# Reading a minibinder interface against a DUF1398 protein

The site on this DUF1398 domain-containing protein from Hyphomicrobiales poses a problem of mixed chemistry. Phenylalanines, prolines and valines offer nonpolar surface to cover, but they lie among glutamines and charged side chains that need water or a polar partner. A binder has to accommodate both.

The target sequence is: MNTATIAECMTASFADTPFPLVVQKLAGAGVVSYRTDLMALRNTYYDGGSESFDERVPLADAPAIAATFDAGGVAETVKAIQRREIGYAEFLRRIMAAGCASYEVFFGGRKAVYVGRDGNAYVEPFPAAKT

The starting design, an 81-residue helical minibinder, is: SQEEKDELGEELFNILEEMVEEGKKNGKSPIEVAREFIKYLKKNPQYKALLDFIPIFFWWFYDPAEFGEELDELIEELKNQ

Co-folded model of the target and the binder:
């Protein structure tokens, strides 16, 4: 994986680059999936083999993660960033307040999976996800 | 190269954004916009390497539920050309 490009994608995300362009650039760096651990404020990126790369998520003043997972709150927060009503930093803060402990983005699976502290989950499919 | 793919991706995303905005102004459904965009891709083979990102590009502008299975069928048809 091209780790310099991955680091640029983190910077681009916090500069509010549209997520689809960030995903396209990450895929070009060799990423096939990644996990954001909001409890640790750490991303782990995976290639199609056995390689992984970890980096910190530079979120200042991160809120506590709510004990109860609010799937509706996560879904509304996704809509808010799609509408450009909020940026990436606020997106992360809102899903943490909604009880999201981590999420994974799967490029081949065309979905993001948001998971709470208790293992409850919300699946956000991209259009035409495999059925 | 990686840089060329990134530039093409950004270029294509901007083209889609313009088509989405025009389609919304003209009362086109999301699937009507998708059909026009796929037609554009058929005429512009330089974007063939980006076909796997088309679903997430559309996700940015439209609710996934608005497409049913037709978008994936259009993309698969284009991959087989």
């Amino acid at each position: 994986m091209n780790t310099a490009t991955i680091a640029e994608c983190m910077t681009a995300s916090f500069a509010d680059t549209p997520f689809p362009l960030v995903v396209q650039k990450l895929a070009g760096a060799g990423v096939v999936s990644y996990r954001t651990d909001l409890m640790a404020l750490r991303n782990t990126y995976y290639d199609g083999g056995s390689e992984s790369f970890d980096e910190r998520v530079p979120l200042a003043d991160a809120p506590a993660i709510a004990a109860t997972f609010d799937a509706g709150g996560v879904a509304e927060t996704v809509k808010a960033i799609q509408r450009r009503e909020i940026g990436y930093a606020e997106f992360l803060r809102r899903i943490m307040a909604a009880g999201c402990a981590s999420y994974e983005v799967f490029f081949g699976g065309r979905k993001a999976v948001y998971v709470g502290r208790d293992g409850n989950a919300y699946v956000e499919p991209f259009p035409a996800a495999k059925t | 190269s990686q840089e060329e793919k990134d530039e093409l991706g950004e270029e294509l995303f901007n083209i889609l954004e313009e088509m989405v905005e025009e389609g919304k102004k003209n009362g086109k459904s999301p699937i009507e916009v998708a059909r026009e965009f796929i037609k554009y891709l058929k005429k512009n083979p330089q974007y063939k390497a980006l076909l796997d990102f088309i679903p997430i590009f559309f996700w940015w502008f439209y609710d996934p539920a608005e497409f049913g299975e037709e978008l994936d069928e259009l993309i698969e048809e284009l991959k087989n050309q």

Every structure and outcome here is computed, so statements about binding are predictions and not measurements. Each mutant is built on the running best and compared with it. All swaps are in the binder.

## Phe57Val

Phe57Val leaves the modelled interaction about level. In the binder's third helix, Phe57 rests against the target's Pro20, which the smaller valine only grazes. Binder Trp60 picks up a contact with target Arg84. A full ring at position 57 seems dispensable, and the starting design remains the running best.

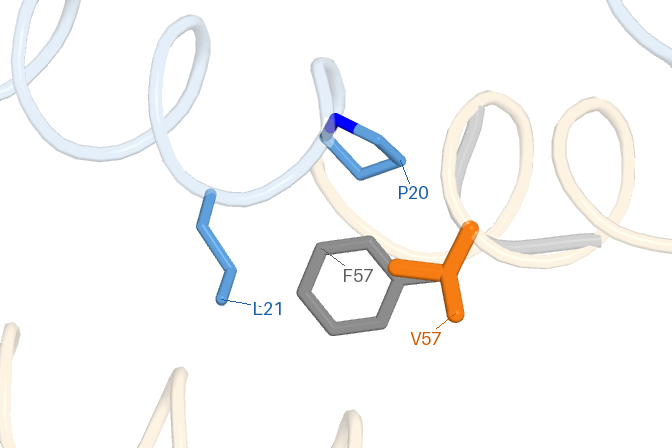
Phe57Val beside target Pro20 and Leu21, with the old side chain in gray, the new one in orange and target residues in blue. Throughout, dashed lines are the polar contacts of just the one model drawn; some don't hold up in repeat predictions, and the text doesn't count them.

## Trp60His

With Trp60His, the mutant comes out far behind in the prediction. Trp60, also in the third helix, spans the target's Pro18, Phe19, Pro20, Ile81 and Gln82. The histidine mutant cannot be placed reliably on the target, so its contacts are unknown. A smaller, more polar ring probably cannot cover this largely nonpolar patch.

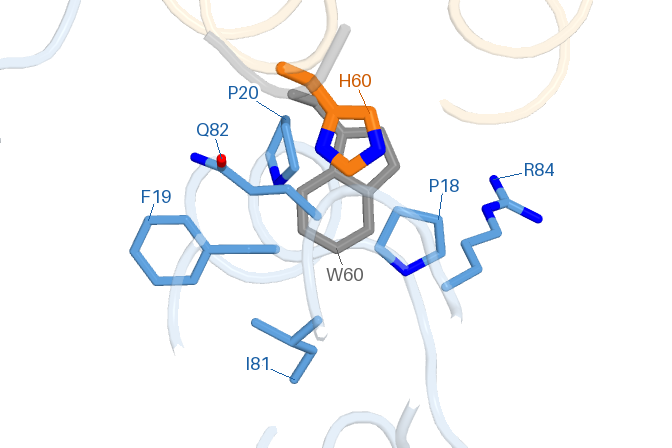
Trp60His with target Pro18, Phe19, Pro20, Ile81, Gln82 and Arg84.

## Trp59His

Trp59His makes the modelled interaction much weaker. Trp59 lies against the target's Phe19, Val78, Gln82, Glu124, Phe126 and Pro127, hydrogen bonding to Glu124 and, through a backbone group, to Gln82. Histidine keeps Glu124 and Phe126 and bonds to the Pro125 backbone, but loses the rest. Hydrogen bonds apparently cannot replace the broad indole surface.

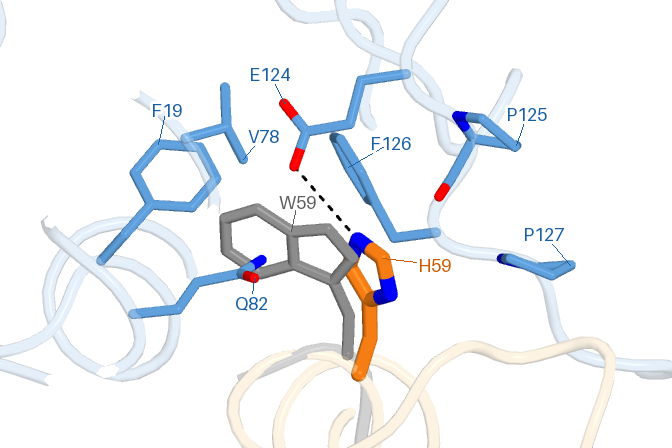
Trp59His amid target Phe19, Val78, Gln82, Glu124, Pro125, Phe126 and Pro127.

## Glu17Ala

The prediction hardly moves with Glu17Ala. Glu17, in the first helix, forms a salt bridge with the target's Arg84, whereas alanine has no lasting partner. An ion pair may contribute little when water can solvate both charges instead. Glu17 stays.

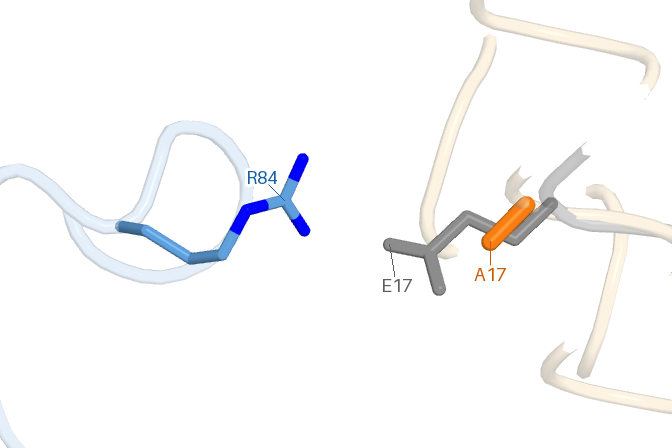
Glu17Ala opposite target Arg84.

## Leu71Asn

Leu71Asn ranks worse in the prediction. Leu71, in the fourth helix, only brushes the target's Pro127. Asparagine loses that touch, although binder Asp52 gains a salt bridge to target Arg110. These changes explain little, but asparagine is polar and a poor helix former, so it may unsettle the binder itself.

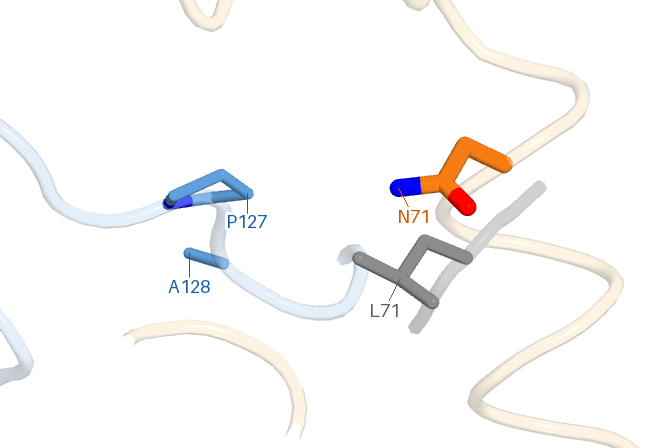
Leu71Asn near target Pro127 and Ala128.

## Tyr40Phe

Tyr40Phe strengthens the modelled interaction and becomes the running best. Neither ring at this second-helix position makes sustained contact with the target. Elsewhere, binder Pro64 gains a contact with target Phe126, while the binder's Lys79 approaches the like-charged target Arg110. Removing the hydroxyl may adjust the binder's internal packing, but the contacts do not establish a cause.

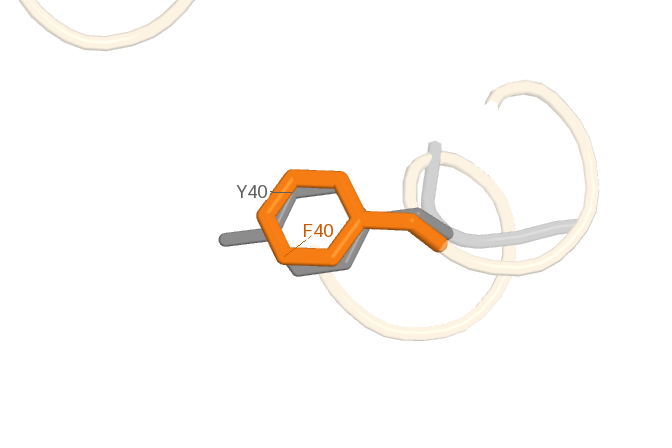
Tyr40Phe, with no target residue near enough to draw.

## Pro64Asp

Pro64Asp comes out ahead in the prediction and joins Phe40 in the running best. Pro64, in the loop after the third helix, lies against the target's Pro125, Phe126 and Pro127. Aspartate gives these up, and binder Pro55, Leu71 and Asp72 also shed contacts with target Pro127 or Ala128.

However, the neighboring Asp63 now meets the target's Lys79 and Gln82 and forms a salt bridge with Arg83. Removing proline's rigid ring plausibly lets the loop present this acid to a basic patch. A swap can act through its neighbor.

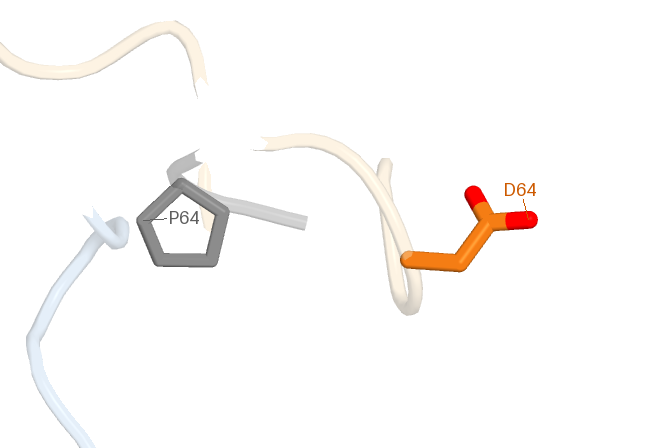
Pro64Asp, with the old binder overlaid on the new pose and no target residue within drawing range.

## Asp6Leu

Asp6Leu ranks much like the running best in the prediction and is not kept. Asp6, in the first helix, skims the target's Gln24 and Lys25, and leucine settles more fully against both. Extra nonpolar contact seems to earn little beside these flexible, polar side chains.

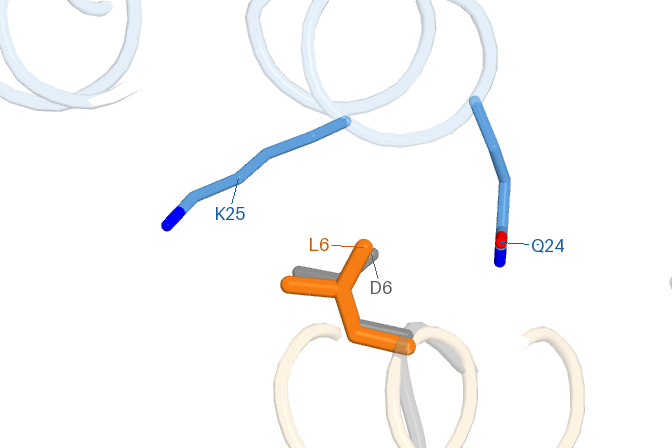
Asp6Leu next to target Gln24 and Lys25.

## Asp6Glu and Phe67Arg

Together, Asp6Glu and Phe67Arg weaken the modelled interaction. Glu6 reaches the target's Lys25. In the fourth helix, Phe67 rests on target Pro127 and shares a backbone-to-backbone hydrogen bond with Ala128. Arginine loses both and merely grazes Ala128 and Lys130, while binder Asp63 parts from target Lys79.

Aromatic rings pack well against proline, so losing that pairing is a plausible cause. Neither swap is tested alone, however, and the blame cannot be assigned.

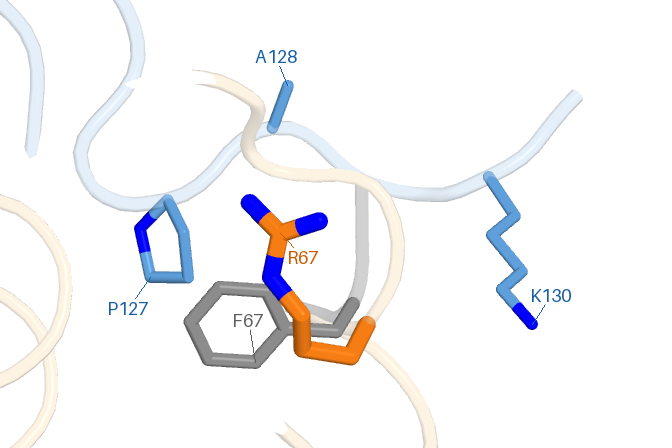
Phe67Arg with target Pro127, Ala128 and Lys130.

## Ile54Val

Trimming a carbon with Ile54Val makes no real difference to the prediction. Although position 54 belongs to the third helix, neither residue engages the target steadily. Both are nonpolar and beta-branched, so valine probably fills much the same role. Ile54 is retained.

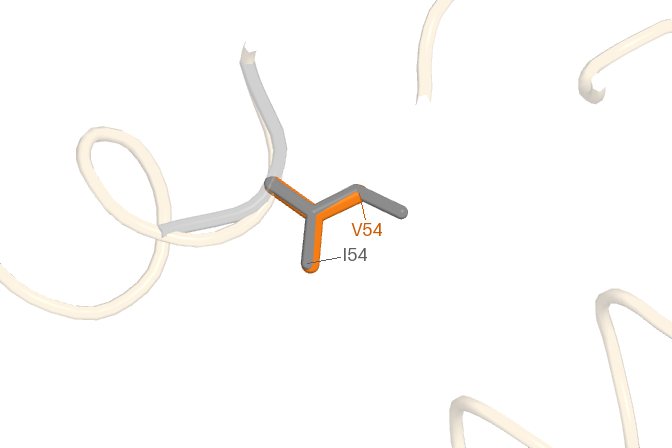
Ile54Val, with no target residue close enough to show.

## Trp59Tyr

The Trp59Tyr mutant ranks far worse in the prediction. Tyrosine hydrogen bonds to the target's Gln82 and Glu124 and still meets Phe126 and Pro127. Like histidine, though, it misses Phe19 and Val78. Binder Trp60 and Asp63 also lose some contacts. The shared pattern suggests that this pocket needs the reach of tryptophan's fused rings.

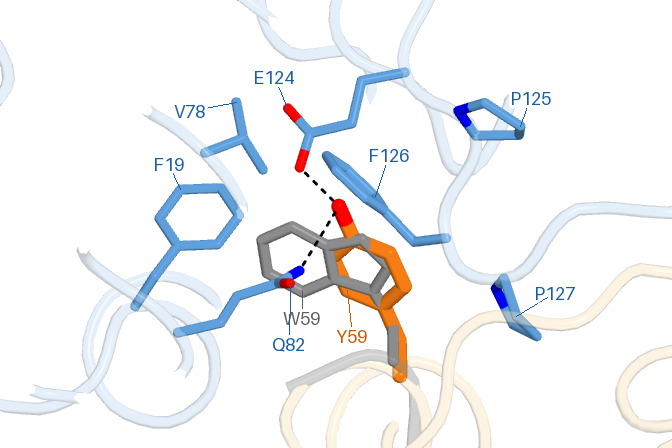
Trp59Tyr among target Phe19, Val78, Gln82, Glu124, Pro125, Phe126 and Pro127.

## Asp6Asn

Predicted binding holds steady with Asp6Asn. The amide turns aspartate's faint contact into a hydrogen bond with the target's Gln24, but may simply be trading away an equally good bond to water. As with leucine, closer contact here brings no clear benefit, and Asp6 stays.

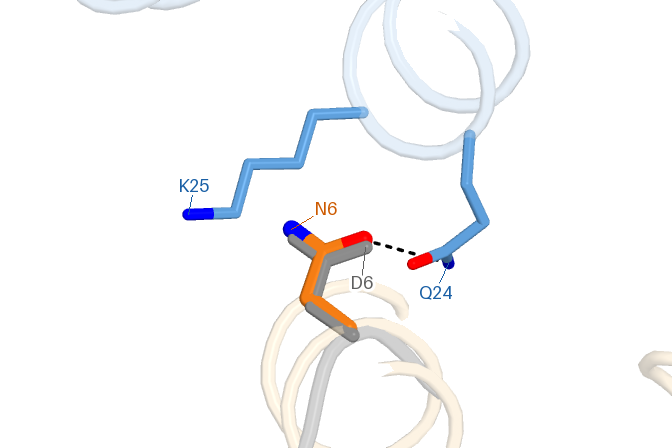
Asp6Asn beside target Gln24 and Lys25.

## Glu66Arg

Glu66Arg reverses a charge, yet the modelled interaction is essentially unchanged. Glu66, in the binder's loop, touches the target's Ala128 and Lys130. Arginine keeps only Ala128, while binder Leu71 regains target Pro127. The end of the target chain may be too mobile to impose a charge preference. The swap is set aside.

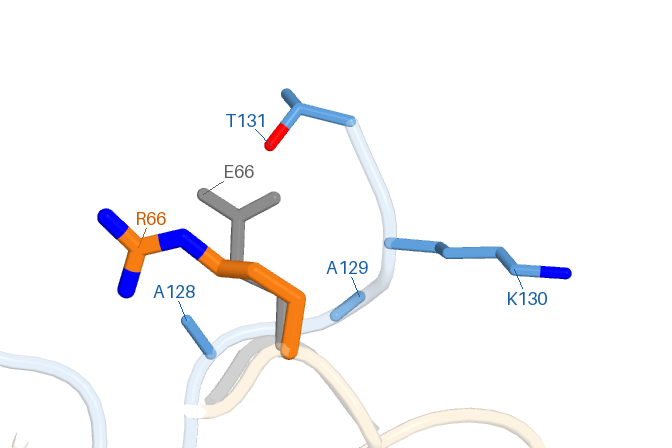
Glu66Arg near target Ala128, Ala129, Lys130 and Thr131.

## Lys5Leu

Lys5Leu finishes level in the prediction and is not carried forward. The backbone hydrogen bond between this first-helix position and the target's Gln24 survives, as expected for a bond that does not use the lysine side chain. Far away, binder residues 66 to 68 lose their hold on target Ala128 without evident cost.

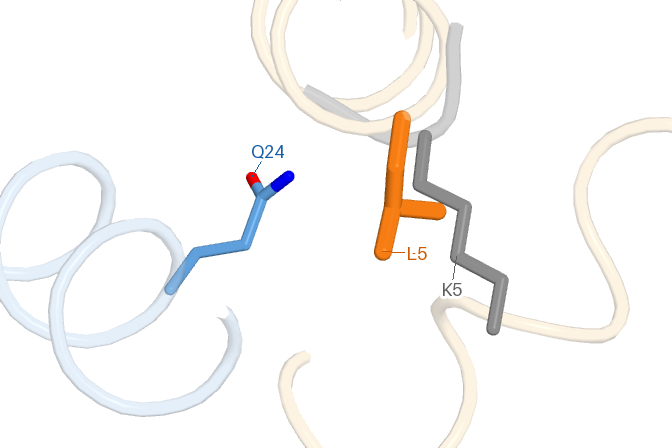
Lys5Leu alongside target Gln24.

## Pro55Ala and Glu69Asp

Pairing Pro55Ala with Glu69Asp produces no clear predicted change. Alanine in the third helix still touches the target's Arg110, and aspartate in the fourth still touches Ala129. Binder Leu71 also regains target Pro127. The smaller side chains seem adequate together, but neither is adopted.

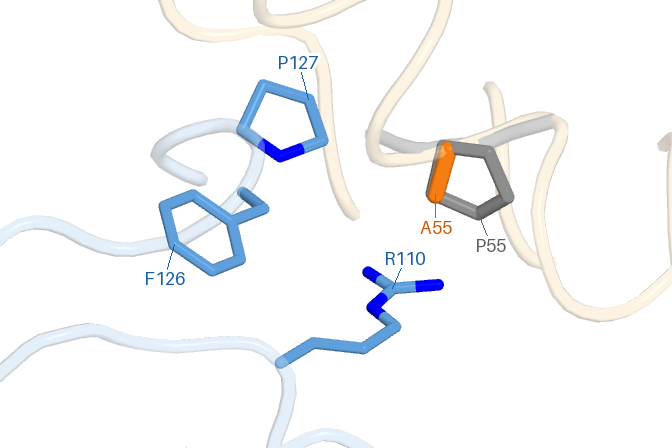
Pro55Ala with target Arg110, Phe126 and Pro127.

## Glu66Lys

Glu66Lys neither gains nor loses ground in the prediction. Lysine makes only glancing contact with the target's Ala128, Ala129 and Lys130, looser than glutamate's hold. With arginine also tolerated, charge at this loop position appears unimportant, and Glu66 remains.

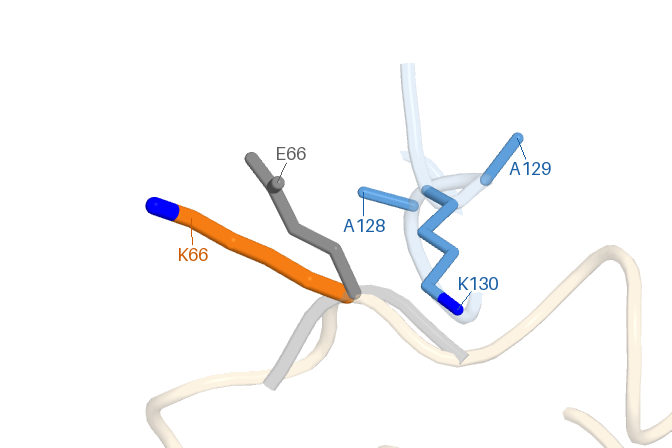
Glu66Lys near target Ala128, Ala129 and Lys130.

## Glu10Val

The modelled interaction is about as strong with Glu10Val as without it. Glu10, in the first helix, lightly touches the target's Leu21 and Gln24. Valine sits more firmly on Leu21, a sensible nonpolar match, but binder residues 66 to 68 again release target Ala128. The effects may be small or may cancel, and the running best stands.

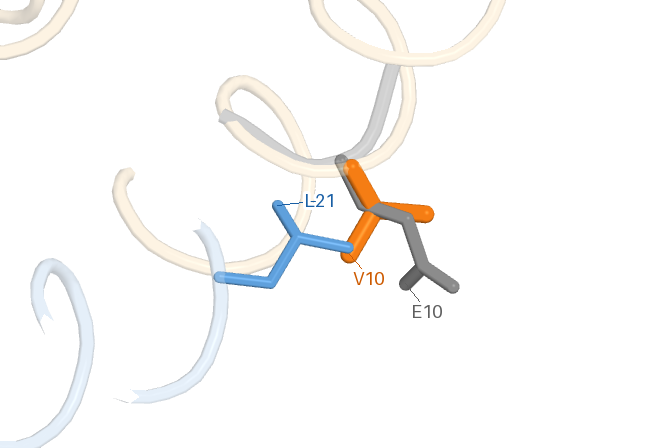
Glu10Val facing target Leu21.

## Ala65Gly and Phe67Tyr

Ala65Gly with Phe67Tyr comes out ahead in the prediction, and both are kept. In the loop, Ala65 brushes the target's Pro127 and Ala128, and glycine brushes only Ala128. Tyr67 preserves phenylalanine's contact with Pro127 and its backbone bond to Ala128.

Glycine may ease the turn, or tyrosine's hydroxyl may suit a partly exposed position. The contacts do not explain the gain, and neither swap can be credited separately.

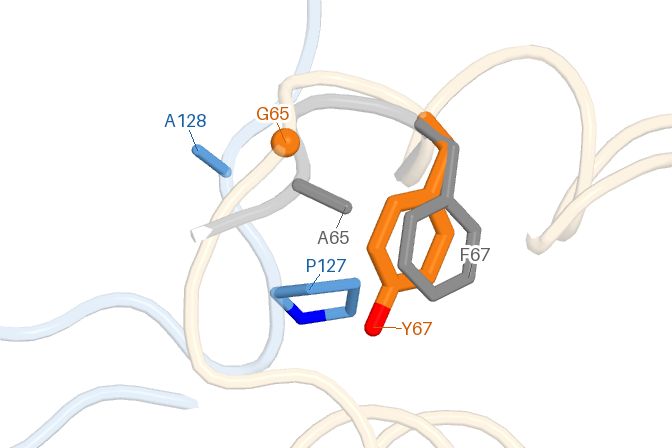
Ala65Gly and Phe67Tyr beside target Pro127 and Ala128.

## The resulting design

The overall best carries Tyr40Phe, Pro64Asp, Ala65Gly and Phe67Tyr. It ranks far better than the start in the prediction, and its interface is modelled with confidence.

Its sequence is: SQEEKDELGEELFNILEEMVEEGKKNGKSPIEVAREFIKFLKKNPQYKALLDFIPIFFWWFYDDGEYGEELDELIEELKNQ

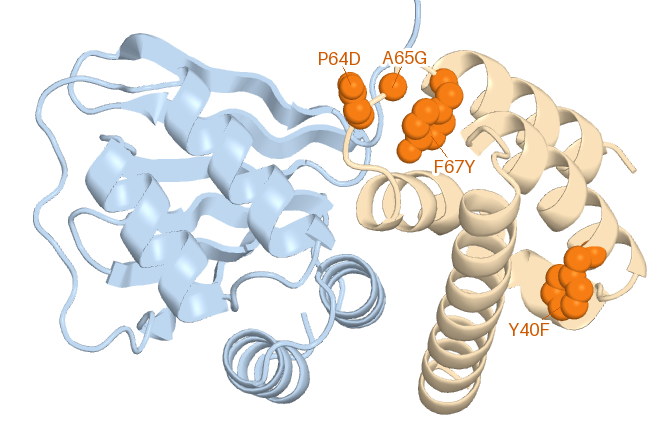
The whole final complex, with the target in pale blue, the binder in pale orange and side chains that differ from the start as orange spheres.

## What this target wants from a binder

Above all, the predictions favor tryptophan at binder positions 59 and 60. Trp59 reaches the target's Phe19 and Val78 while hydrogen bonding to Glu124, and Trp60 covers the patch from Pro18 to Pro20 along with Ile81. Binder Phe13 and Ile56 add nonpolar contact around target Pro20, though neither is tested by a swap.

Beside this core, the predictions favor aspartate over proline at binder position 64, with Asp63 facing target Arg83. They also favor phenylalanine at 40, away from the interface, and Gly65 together with Tyr67, whose ring lies on target Pro127. Binder positions 5, 6, 10, 17 and 66 look tolerant, and adding a contact or reversing a charge among them brings no predicted reward.

The swaps to avoid, on these predictions, are smaller rings in place of either tryptophan, asparagine in place of Leu71 and, less certainly, arginine in place of the aromatic ring at 67.